# Nanobody substitutions against a Chitinophagaceae plasmid stabilization protein

The target was a plasmid stabilization protein from Chitinophagaceae.

Target sequence: MIKRKVTWTKSAIRQFNAAIEYIRQDSPHNAEKVKEKILEKVGALADDKVVHRKDPYKKDNDGHYLYFEVLKYRVVYYAEPGEVFIIRLRHTSMNPKNY

Starting nanobody, numbered sequentially along the chain: QVQLVESGGGLVQPGGSLRLSCAASGFSLSSEAILAVGWFRQAPGQGLEAVAAIYTYSGSTYYADSVKGRFTISRDNSKNTLYLQMNSLRAEDTAVYYCAAEKLRVYYYGGVYYYWGQGTLVTVSS

This is the structural model for those sequences.
């Protein structure tokens, strides 16, 4: 089985860190749970048989911009043969923002 | 080469103070991929206990209940160094103190991992 590389962009790292610290101000326990679940779902993208839906907010999406949701967070990734890039992480209660 | 090196441990009487330092090299404590930096301790025959941490995005701090009001964590980003000021020391503070940094693995299959120092011994005894 061939696994693909999973790479975080700088902006996705910042969004992830900000999201976890925001939750921690309310509940340190919930922050750890959310962190674990996001990282689990991101790690699962290493299996190139894992396929998610096309991101409707990406302008002129050529099918490479995919997303999943976990515990009220939407995570967008860009998929290439052999590699995926985590590019966006936003809370689902935020207004949708095209890009 | 990533490295964390602790210093400042030693023998001190109850009620005394010590300041621990942790110098980081090979990476920046202020890097966006570093989620938290902090101190752990291990007393003889005990497991690891988290003592204090700085969460790097907001700069907010955590303290274990056993050290609140006595210990202060801080960092100096220009020196790439983490500190633990320990006041009003008690015998139960005797432990090896470890500096640690939690890093998001930004390549490969994700997850987090820790950089650890070698530890510095603090002995609080009459």
């Amino acid at each position: 089985m061939i696994k693909r590389k999973v790479t975080w962009t700088k902006s996705a790292i910042r969004q992830f860190n900000a999201a976890i610290e925001y939750i921690r101000q309310d509940s340190p326990h919930n922050a750890e749970k959310v962190k674990e679940k996001i990282l689990e779902k991101v790690g699962a993208l290493a299996d190139d048989k894992v396929v998610h839906r096309k991101d409707p907010y990406k302008k002129d999406n050529d099918g490479h911009y995919l997303y999943f949701e976990v515990l009220k967070y939407r995570v967008v990734y860009y998929a290439e043969p052999g590699e995926v890039f985590i590019i966006r992480l936003r809370h689902t209660s935020m207004n949708p923002k095209n890009y | 080469q990533v490295q964390l090196v602790e210093s400042g441990g030693g023998l001190v009487q109850p009620g005394g103070s010590l300041r621990l330092s942790c110098a980081a090299s090979g990476f920046s404590l202020s890097s966006e991929a570093i989620l938290a930096v902090g101190w752990f301790r291990q007393a003889p025959g005990q497991g690891l206990e988290a003592v204090a941490a700085i969460y790097t995005y907001s700069g907010s701090t955590y303290y274990a209940d056993s050290v609140k009001g006595r210990f202060t964590i801080s960092r100096d980003n220009s020196k790439n160094t983490l500190y633990l000021q320990m006041n009003s020391l008690r015998a139960e503070d005797t432990a090896v103190y470890y500096c640690a940094a939690e890093k998001l693995r930004v390549y490969y299959y994700g997850g987090v991992y820790y950089y650890w120092g070698q530890g510095t011994l603090v002995t609080v005894s009459s």

All structures and binding effects described here were inferred by computation, and none was measured.

1. The first substitution, T56G in the binder's CDR2, was expected to help. T56 had made a hydrogen bond through its backbone to target E21, whereas G56 only grazed that residue, so the contacts did not explain the gain. Glycine allows backbone angles that a β-branched threonine disfavors, which may have let the loop settle more comfortably beside the target helix. This variant became the best design so far.

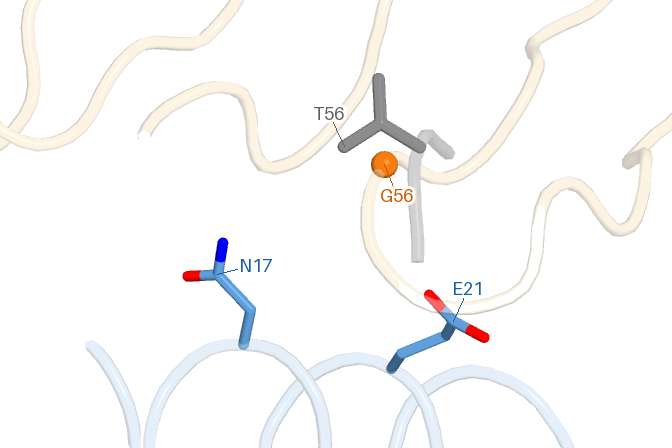
T56G beside target N17 and E21, with the old side chain in gray, the new one in orange and target residues in blue. These views use one predicted model apiece and draw its polar contacts as dashes; the text goes by what most predictions agree on, which may be fewer bonds.

2. Y109F, in CDR3, had a neutral predicted effect. Y109 had rested against target A46, and F109 kept that contact while also reaching target K3. Elsewhere, binder S60 gained a hydrogen bond to target E21. These additions brought no net advantage, and the tyrosine hydroxyl appeared dispensable. Y109 was retained.

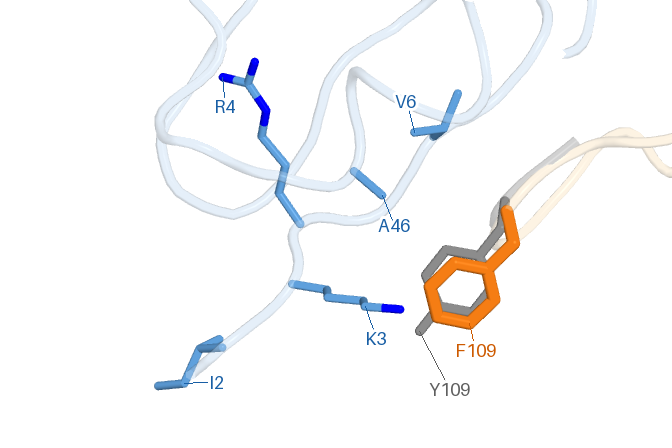
Y109F with target I2, K3, R4, V6 and A46.

3. The CDR1 substitution E32G was expected neither to help nor to hurt. Binder E32 had lain against target K10, formed a salt bridge with target R14 and made a backbone hydrogen bond to target N17. Glycine preserved only the backbone bond. Surface salt bridges often contribute little because water competes for both charges, which may have been the case here. The substitution was not kept.

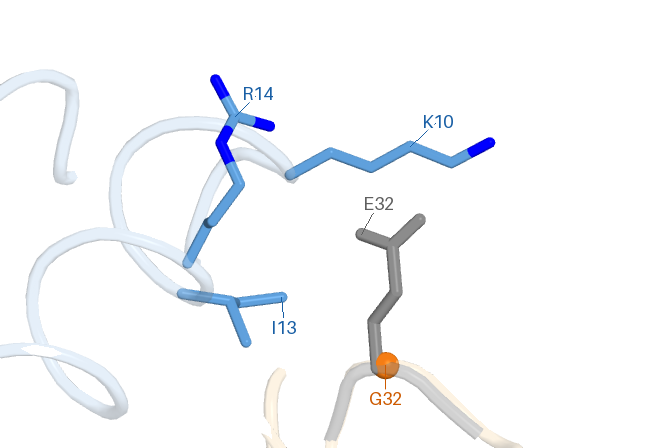
E32G with target K10, I13 and R14.

4. For Y55R, in CDR2, the predicted effect was strongly negative. Y55 had packed against E21 and R24 on the target helix, and with arginine in its place the binder could no longer be positioned reliably. A tyrosine ring offers a broad surface to the aliphatic stems of such charged residues. Losing that surface was a likely cause, perhaps compounded by a positive charge near target R24. Y55 stayed.

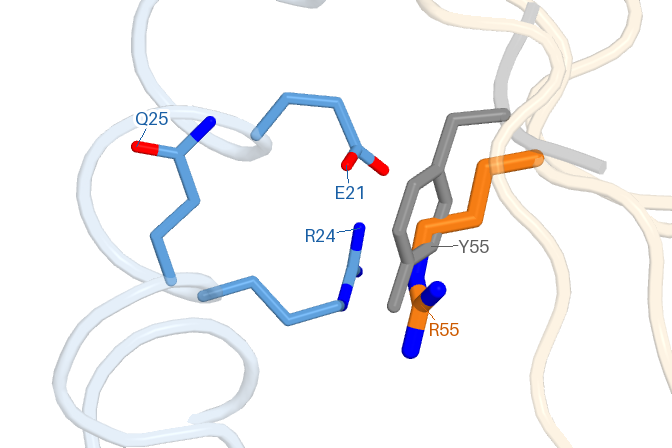
Y55R with target E21, R24 and Q25.

5. Y55E put the opposite charge at the same position and was also expected to hurt greatly. The tyrosine's contacts with target E21 and R24 gave way to an uncertain model of the complex. Either charge could in principle have paired with one of these neighbors, but each would also have faced a like charge. The two rounds together suggested that the site depended on the ring's packing, and this variant was dropped too.

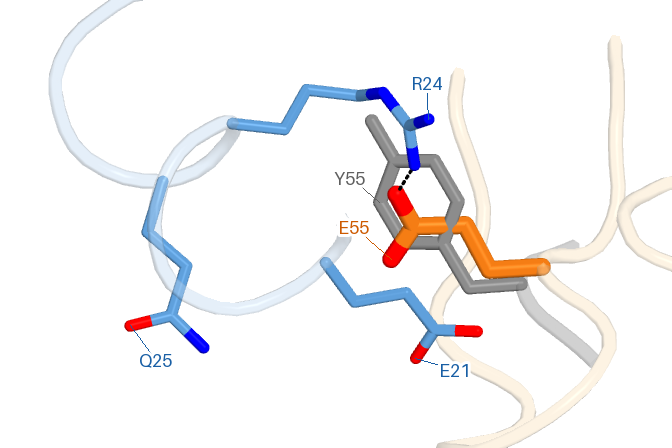
Y55E with target E21, R24 and Q25.

6. Y57V, further along CDR2, had a large negative predicted effect. Y57 had covered target N17, A18 and E21 and made a backbone hydrogen bond to E21. Valine still met N17 and A18 but lost both interactions with E21, and new packing between binder E32 and target R14 did not compensate. The short, branched side chain probably covered too little of the helix and may have shifted the loop backbone. Tyrosine was retained.

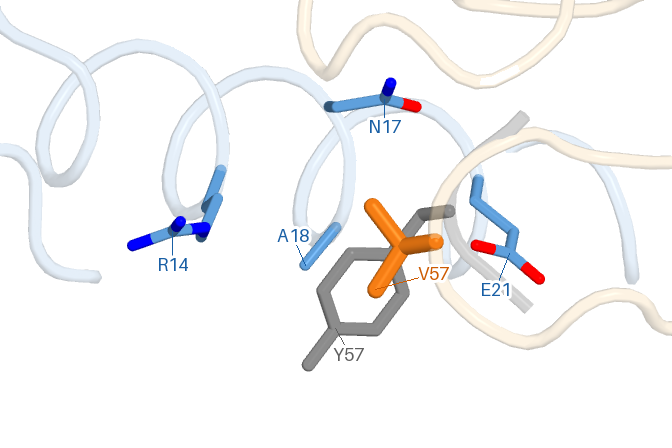
Y57V with target R14, N17, A18 and E21.

7. In CDR3, L104D was expected to hurt severely. L104 had sat against target W8, I13 and F16, a hydrophobic patch where a strand meets a helix. The aspartate variant had no dependable placement on the target. Burying a carboxylate among nonpolar side chains strips away its water without supplying a partner, which plausibly accounted for the result. The variant was discarded.

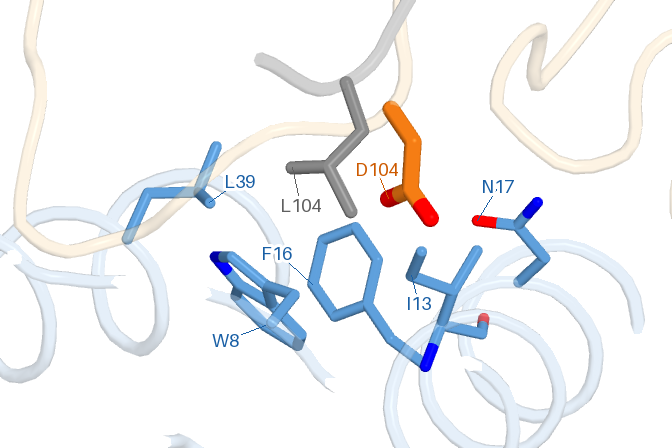
L104D laid onto the earlier design's pose, with target W8, I13, F16, N17 and L39.

8. The predicted effect of A33F, in CDR1, was negative. A33 had made only glancing contact with target I13 and N17, while phenylalanine packed against I13. The added hydrophobic contact gave no obvious reason for a loss. One possibility was that fitting a large ring at this spot strained the loop by more than the contact repaid. Alanine stayed.

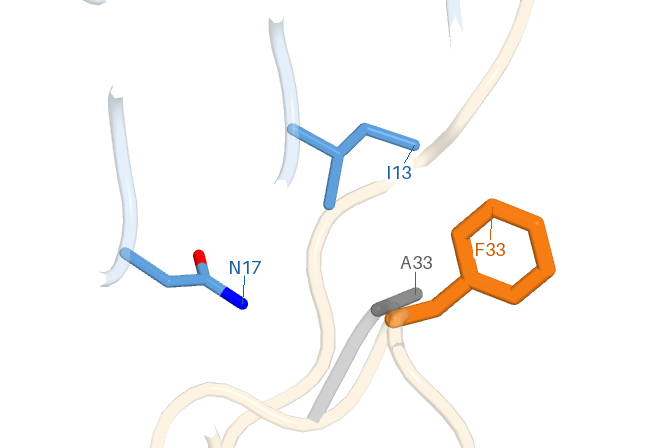
A33F with target I13 and N17.

9. Y108F, in CDR3, was expected to make no appreciable difference. Both rings lay against target K5, and both residues formed a backbone-to-backbone hydrogen bond with V6 in the target strand. Neither interaction appeared to need the hydroxyl, as would be expected where a loop pairs with a strand through its main chain. The best design so far kept Y108.

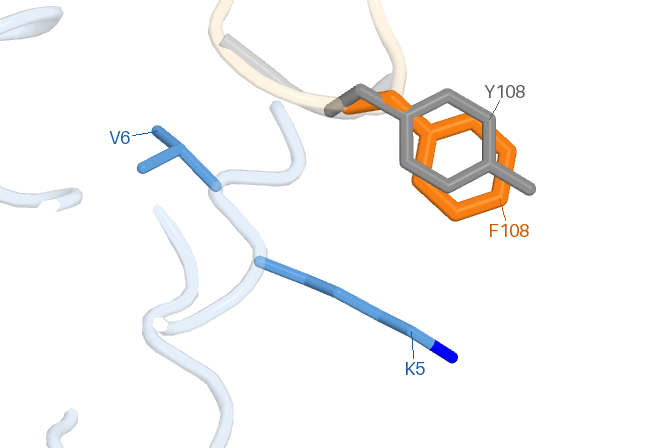
Y108F with target K5 and V6.

10. With L104Y, the predicted effect was strongly negative. Leucine's fit against target W8, I13 and F16 was replaced by a complex too uncertain to interpret. Tyrosine is largely hydrophobic, but its tip carries a hydroxyl that needs water or a hydrogen-bond partner. As with aspartate, a polar group directed into this nonpolar patch was a plausible cause. The substitution was rejected.

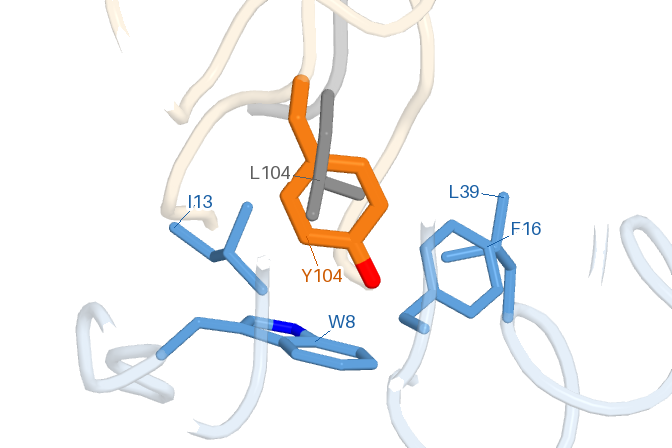
L104Y with target W8, I13, F16 and L39.

11. S60T, in CDR2, left predicted binding about where it was. S60 had brushed target E21 and Q25, and threonine made no consistent contact with the target. Losing such light contact at no evident cost suggested that this position lay on the rim of the interface and contributed little. Serine was kept.

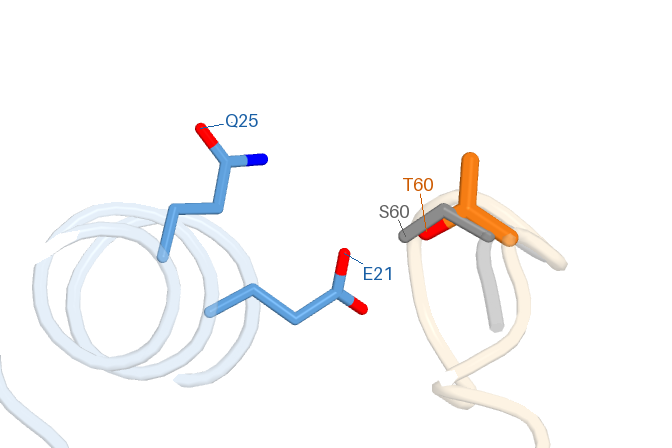
S60T with target E21 and Q25.

12. L104F was expected to help. Phenylalanine met the same target residues as leucine, W8, I13 and F16, and its larger nonpolar ring probably filled the patch better. The contrast with L104Y pointed to the hydroxyl as tyrosine's liability. The surroundings also adjusted: binder G110 gained a main-chain pairing with target V6 and a backbone hydrogen bond to target W8, and binder L35 traded target F16 for I20. Packing was lost between binder E32 and target K10, and between binder V106 and target W8. T56G/L104F became the best design so far.

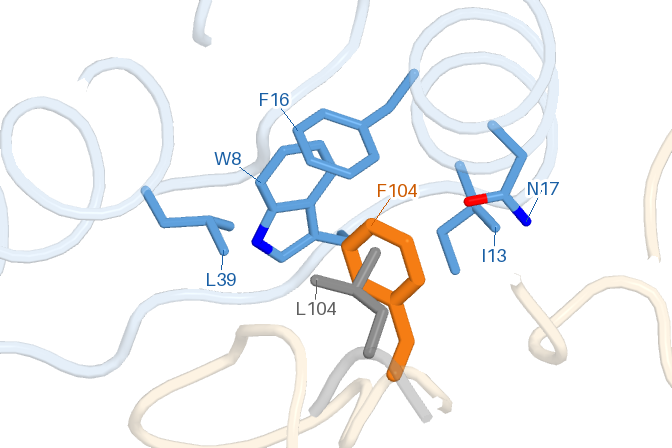
L104F with target W8, I13, F16, N17 and L39.

13. The predicted effect of V112L, in CDR3, was neutral. V112 had leaned on target F16 and L39, and the longer leucine reached target K35 as well. At the same time, binder G110 lost its backbone hydrogen bond to target W8. The extra packing and the lost bond may have offset each other, and valine remained.

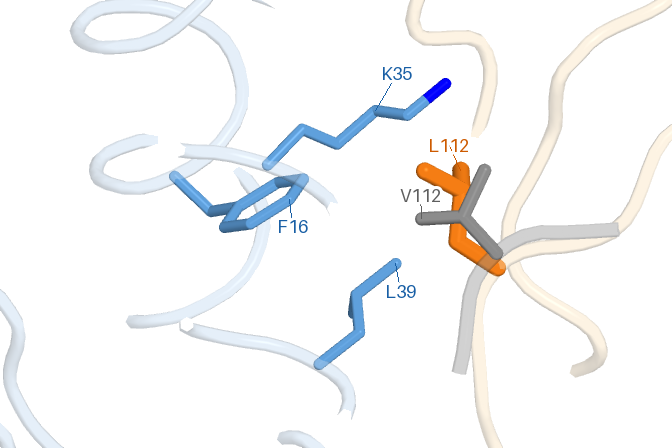
V112L with target F16, K35 and L39.

14. A33V, back in CDR1, was expected neither to help nor to hurt. Alanine had lightly touched target I13 and N17, and valine only skimmed I13. Taken with A33F, this suggested that the position had room for a modest increase in size but gained nothing from it, while a full ring carried a cost. The substitution was not carried forward.

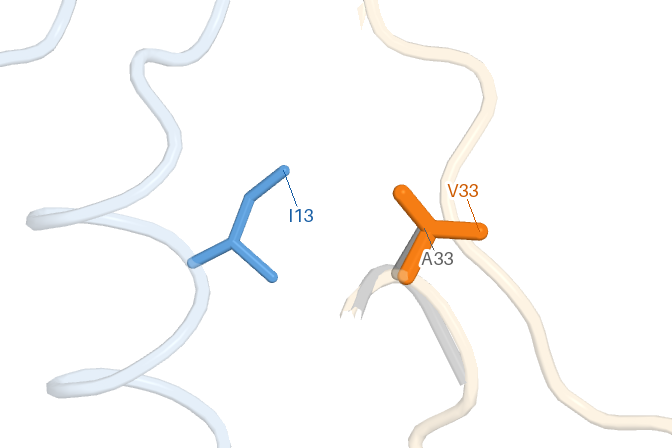
A33V with target I13.

15. Y109M produced essentially no predicted change. Methionine rested against target A46 just as tyrosine had. Since phenylalanine had also been neutral, this CDR3 position seemed to accept various large, mostly nonpolar side chains without requiring an aromatic ring. The best design so far retained Y109.

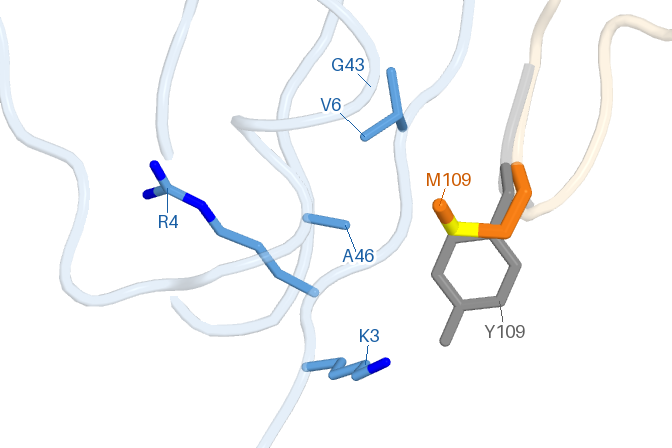
Y109M with target K3, R4, V6, G43 and A46.

16. For V106L, in CDR3, the predicted effect was neutral. V106 had formed a backbone-to-backbone hydrogen bond with target W8, whereas leucine made only faint contact with target T7 and I13. Neighboring binder Y107 also stopped packing against target T7. The contacts did not show why these losses were tolerated, though this stretch of the loop may have had more than one workable arrangement. Valine stayed.

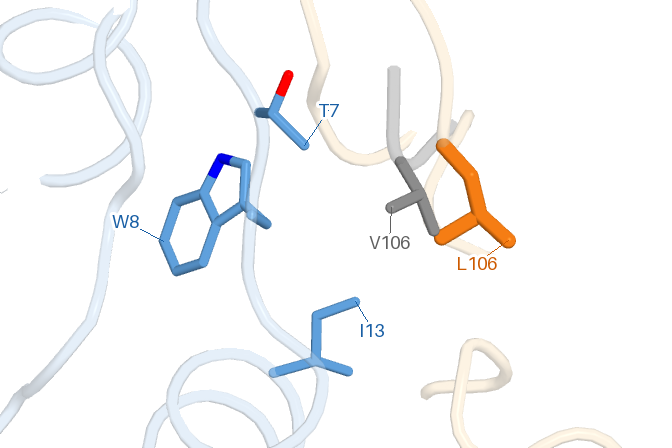
V106L with target T7, W8 and I13.

17. Y55S was expected to hurt badly. Without the ring that had lain across target E21 and R24, no trustworthy arrangement of the complex emerged. Serine is uncharged and keeps a hydroxyl, so charge repulsion could not account for all the results at this position. The simplest inference was that arginine, glutamate and serine all lacked tyrosine's broad packing surface. Y55 was kept.

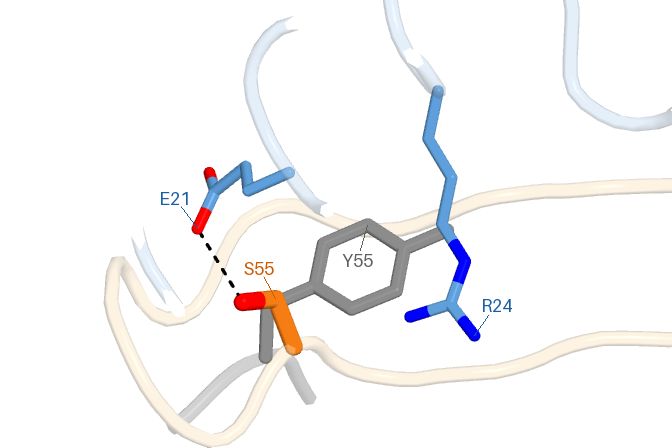
Y55S with target E21 and R24.

18. L35Y, in CDR1, had a strongly negative predicted effect. L35 had nestled against N17 and I20 on the target helix, and the tyrosine variant could not be placed with confidence. Its greater length, its rigid ring or its hydroxyl could each have been at fault, and a single substitution could not separate them. Leucine remained.

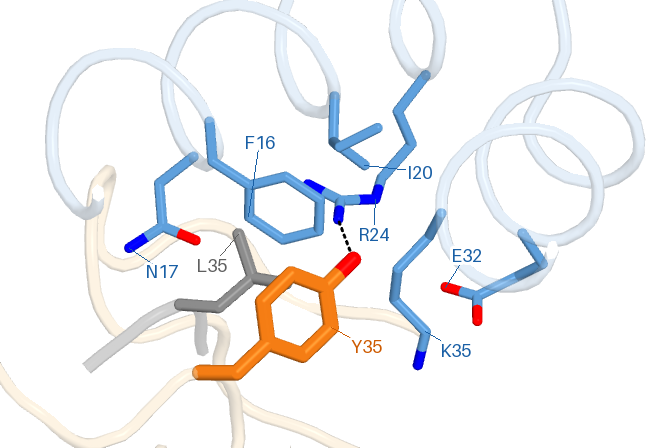
L35Y with target F16, N17, I20, R24, E32 and K35.

19. The predicted effect of Y107D, in CDR3, was positive. Y107 had packed against target T7, which aspartate hardly reached, so its own contacts did not explain the gain. Binder Y108, however, left target K5 for K10 and formed a backbone-to-backbone hydrogen bond with target W8, while binder V106 lost its equivalent bond. Packing against target R14 also passed from binder Y57 to binder E32. Aspartate is common in turns and may have favored a different alignment of the loop along the target strand. The substitution was kept.

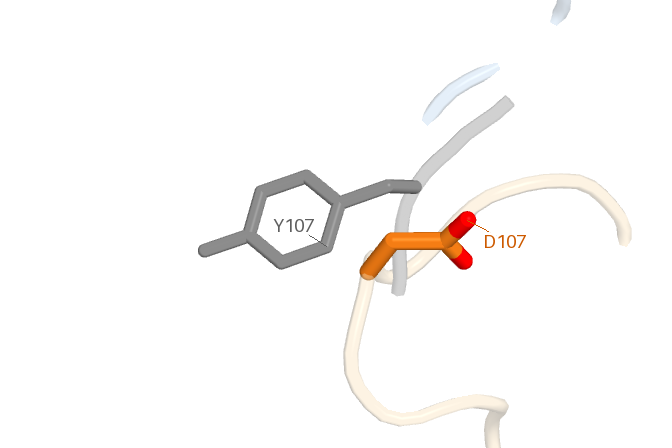
Y107D with the old binder laid onto the new pose and no target residue close enough to be drawn.

The best design overall was T56G/L104F/Y107D, and its predicted binding was far better than that of the starting nanobody. Its interface was modelled with confidence.

Final sequence: QVQLVESGGGLVQPGGSLRLSCAASGFSLSSEAILAVGWFRQAPGQGLEAVAAIYGYSGSTYYADSVKGRFTISRDNSKNTLYLQMNSLRAEDTAVYYCAAEKFRVDYYGGVYYYWGQGTLVTVSS

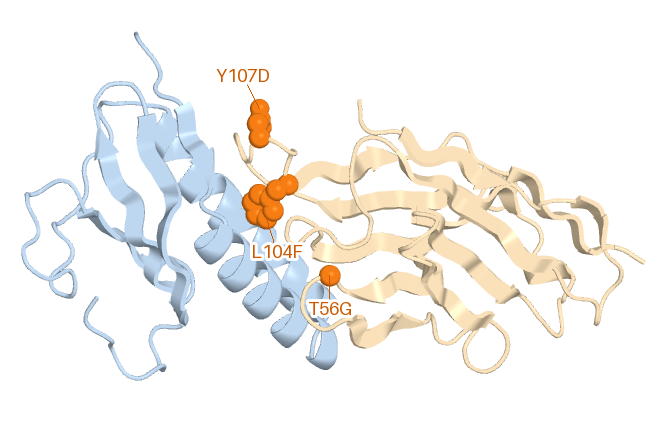
The whole final complex, with the target in pale blue, the binder in pale orange and the side chains that differ from the start as orange spheres.

Against this target, the predictions favored a nonpolar anchor on the patch formed by target W8, I13 and F16. Phenylalanine was the best residue tried at binder position 104, ahead of leucine, while aspartate and tyrosine were strongly disfavored. Nearby, binder L35 suited target N17 and I20 far better than tyrosine did, and either valine or leucine served at binder position 112 against target F16.

Along the target helix, the predictions favored the rings of binder Y55, across target E21 and R24, and binder Y57, across target N17, A18 and E21. Glycine was preferred to threonine between them, and in the final model the backbone of binder residues 56 to 58 was hydrogen-bonded to target E21. The target strand was held largely through the main chain, with binder Y108 paired to target W8 and binder G110 to target V6. Aspartate was preferred to tyrosine at binder position 107, probably for its effect on loop shape.

Binder positions 32, 60, 106, 108 and 109 tolerated the substitutions tried, although all were tested before Y107D rearranged CDR3. Overall, the predictions favored keeping the aromatic packing and backbone pairing intact, and avoiding polar groups at position 104, loss of the rings at 55 and 57, and bulky aromatic residues at 33 and 35.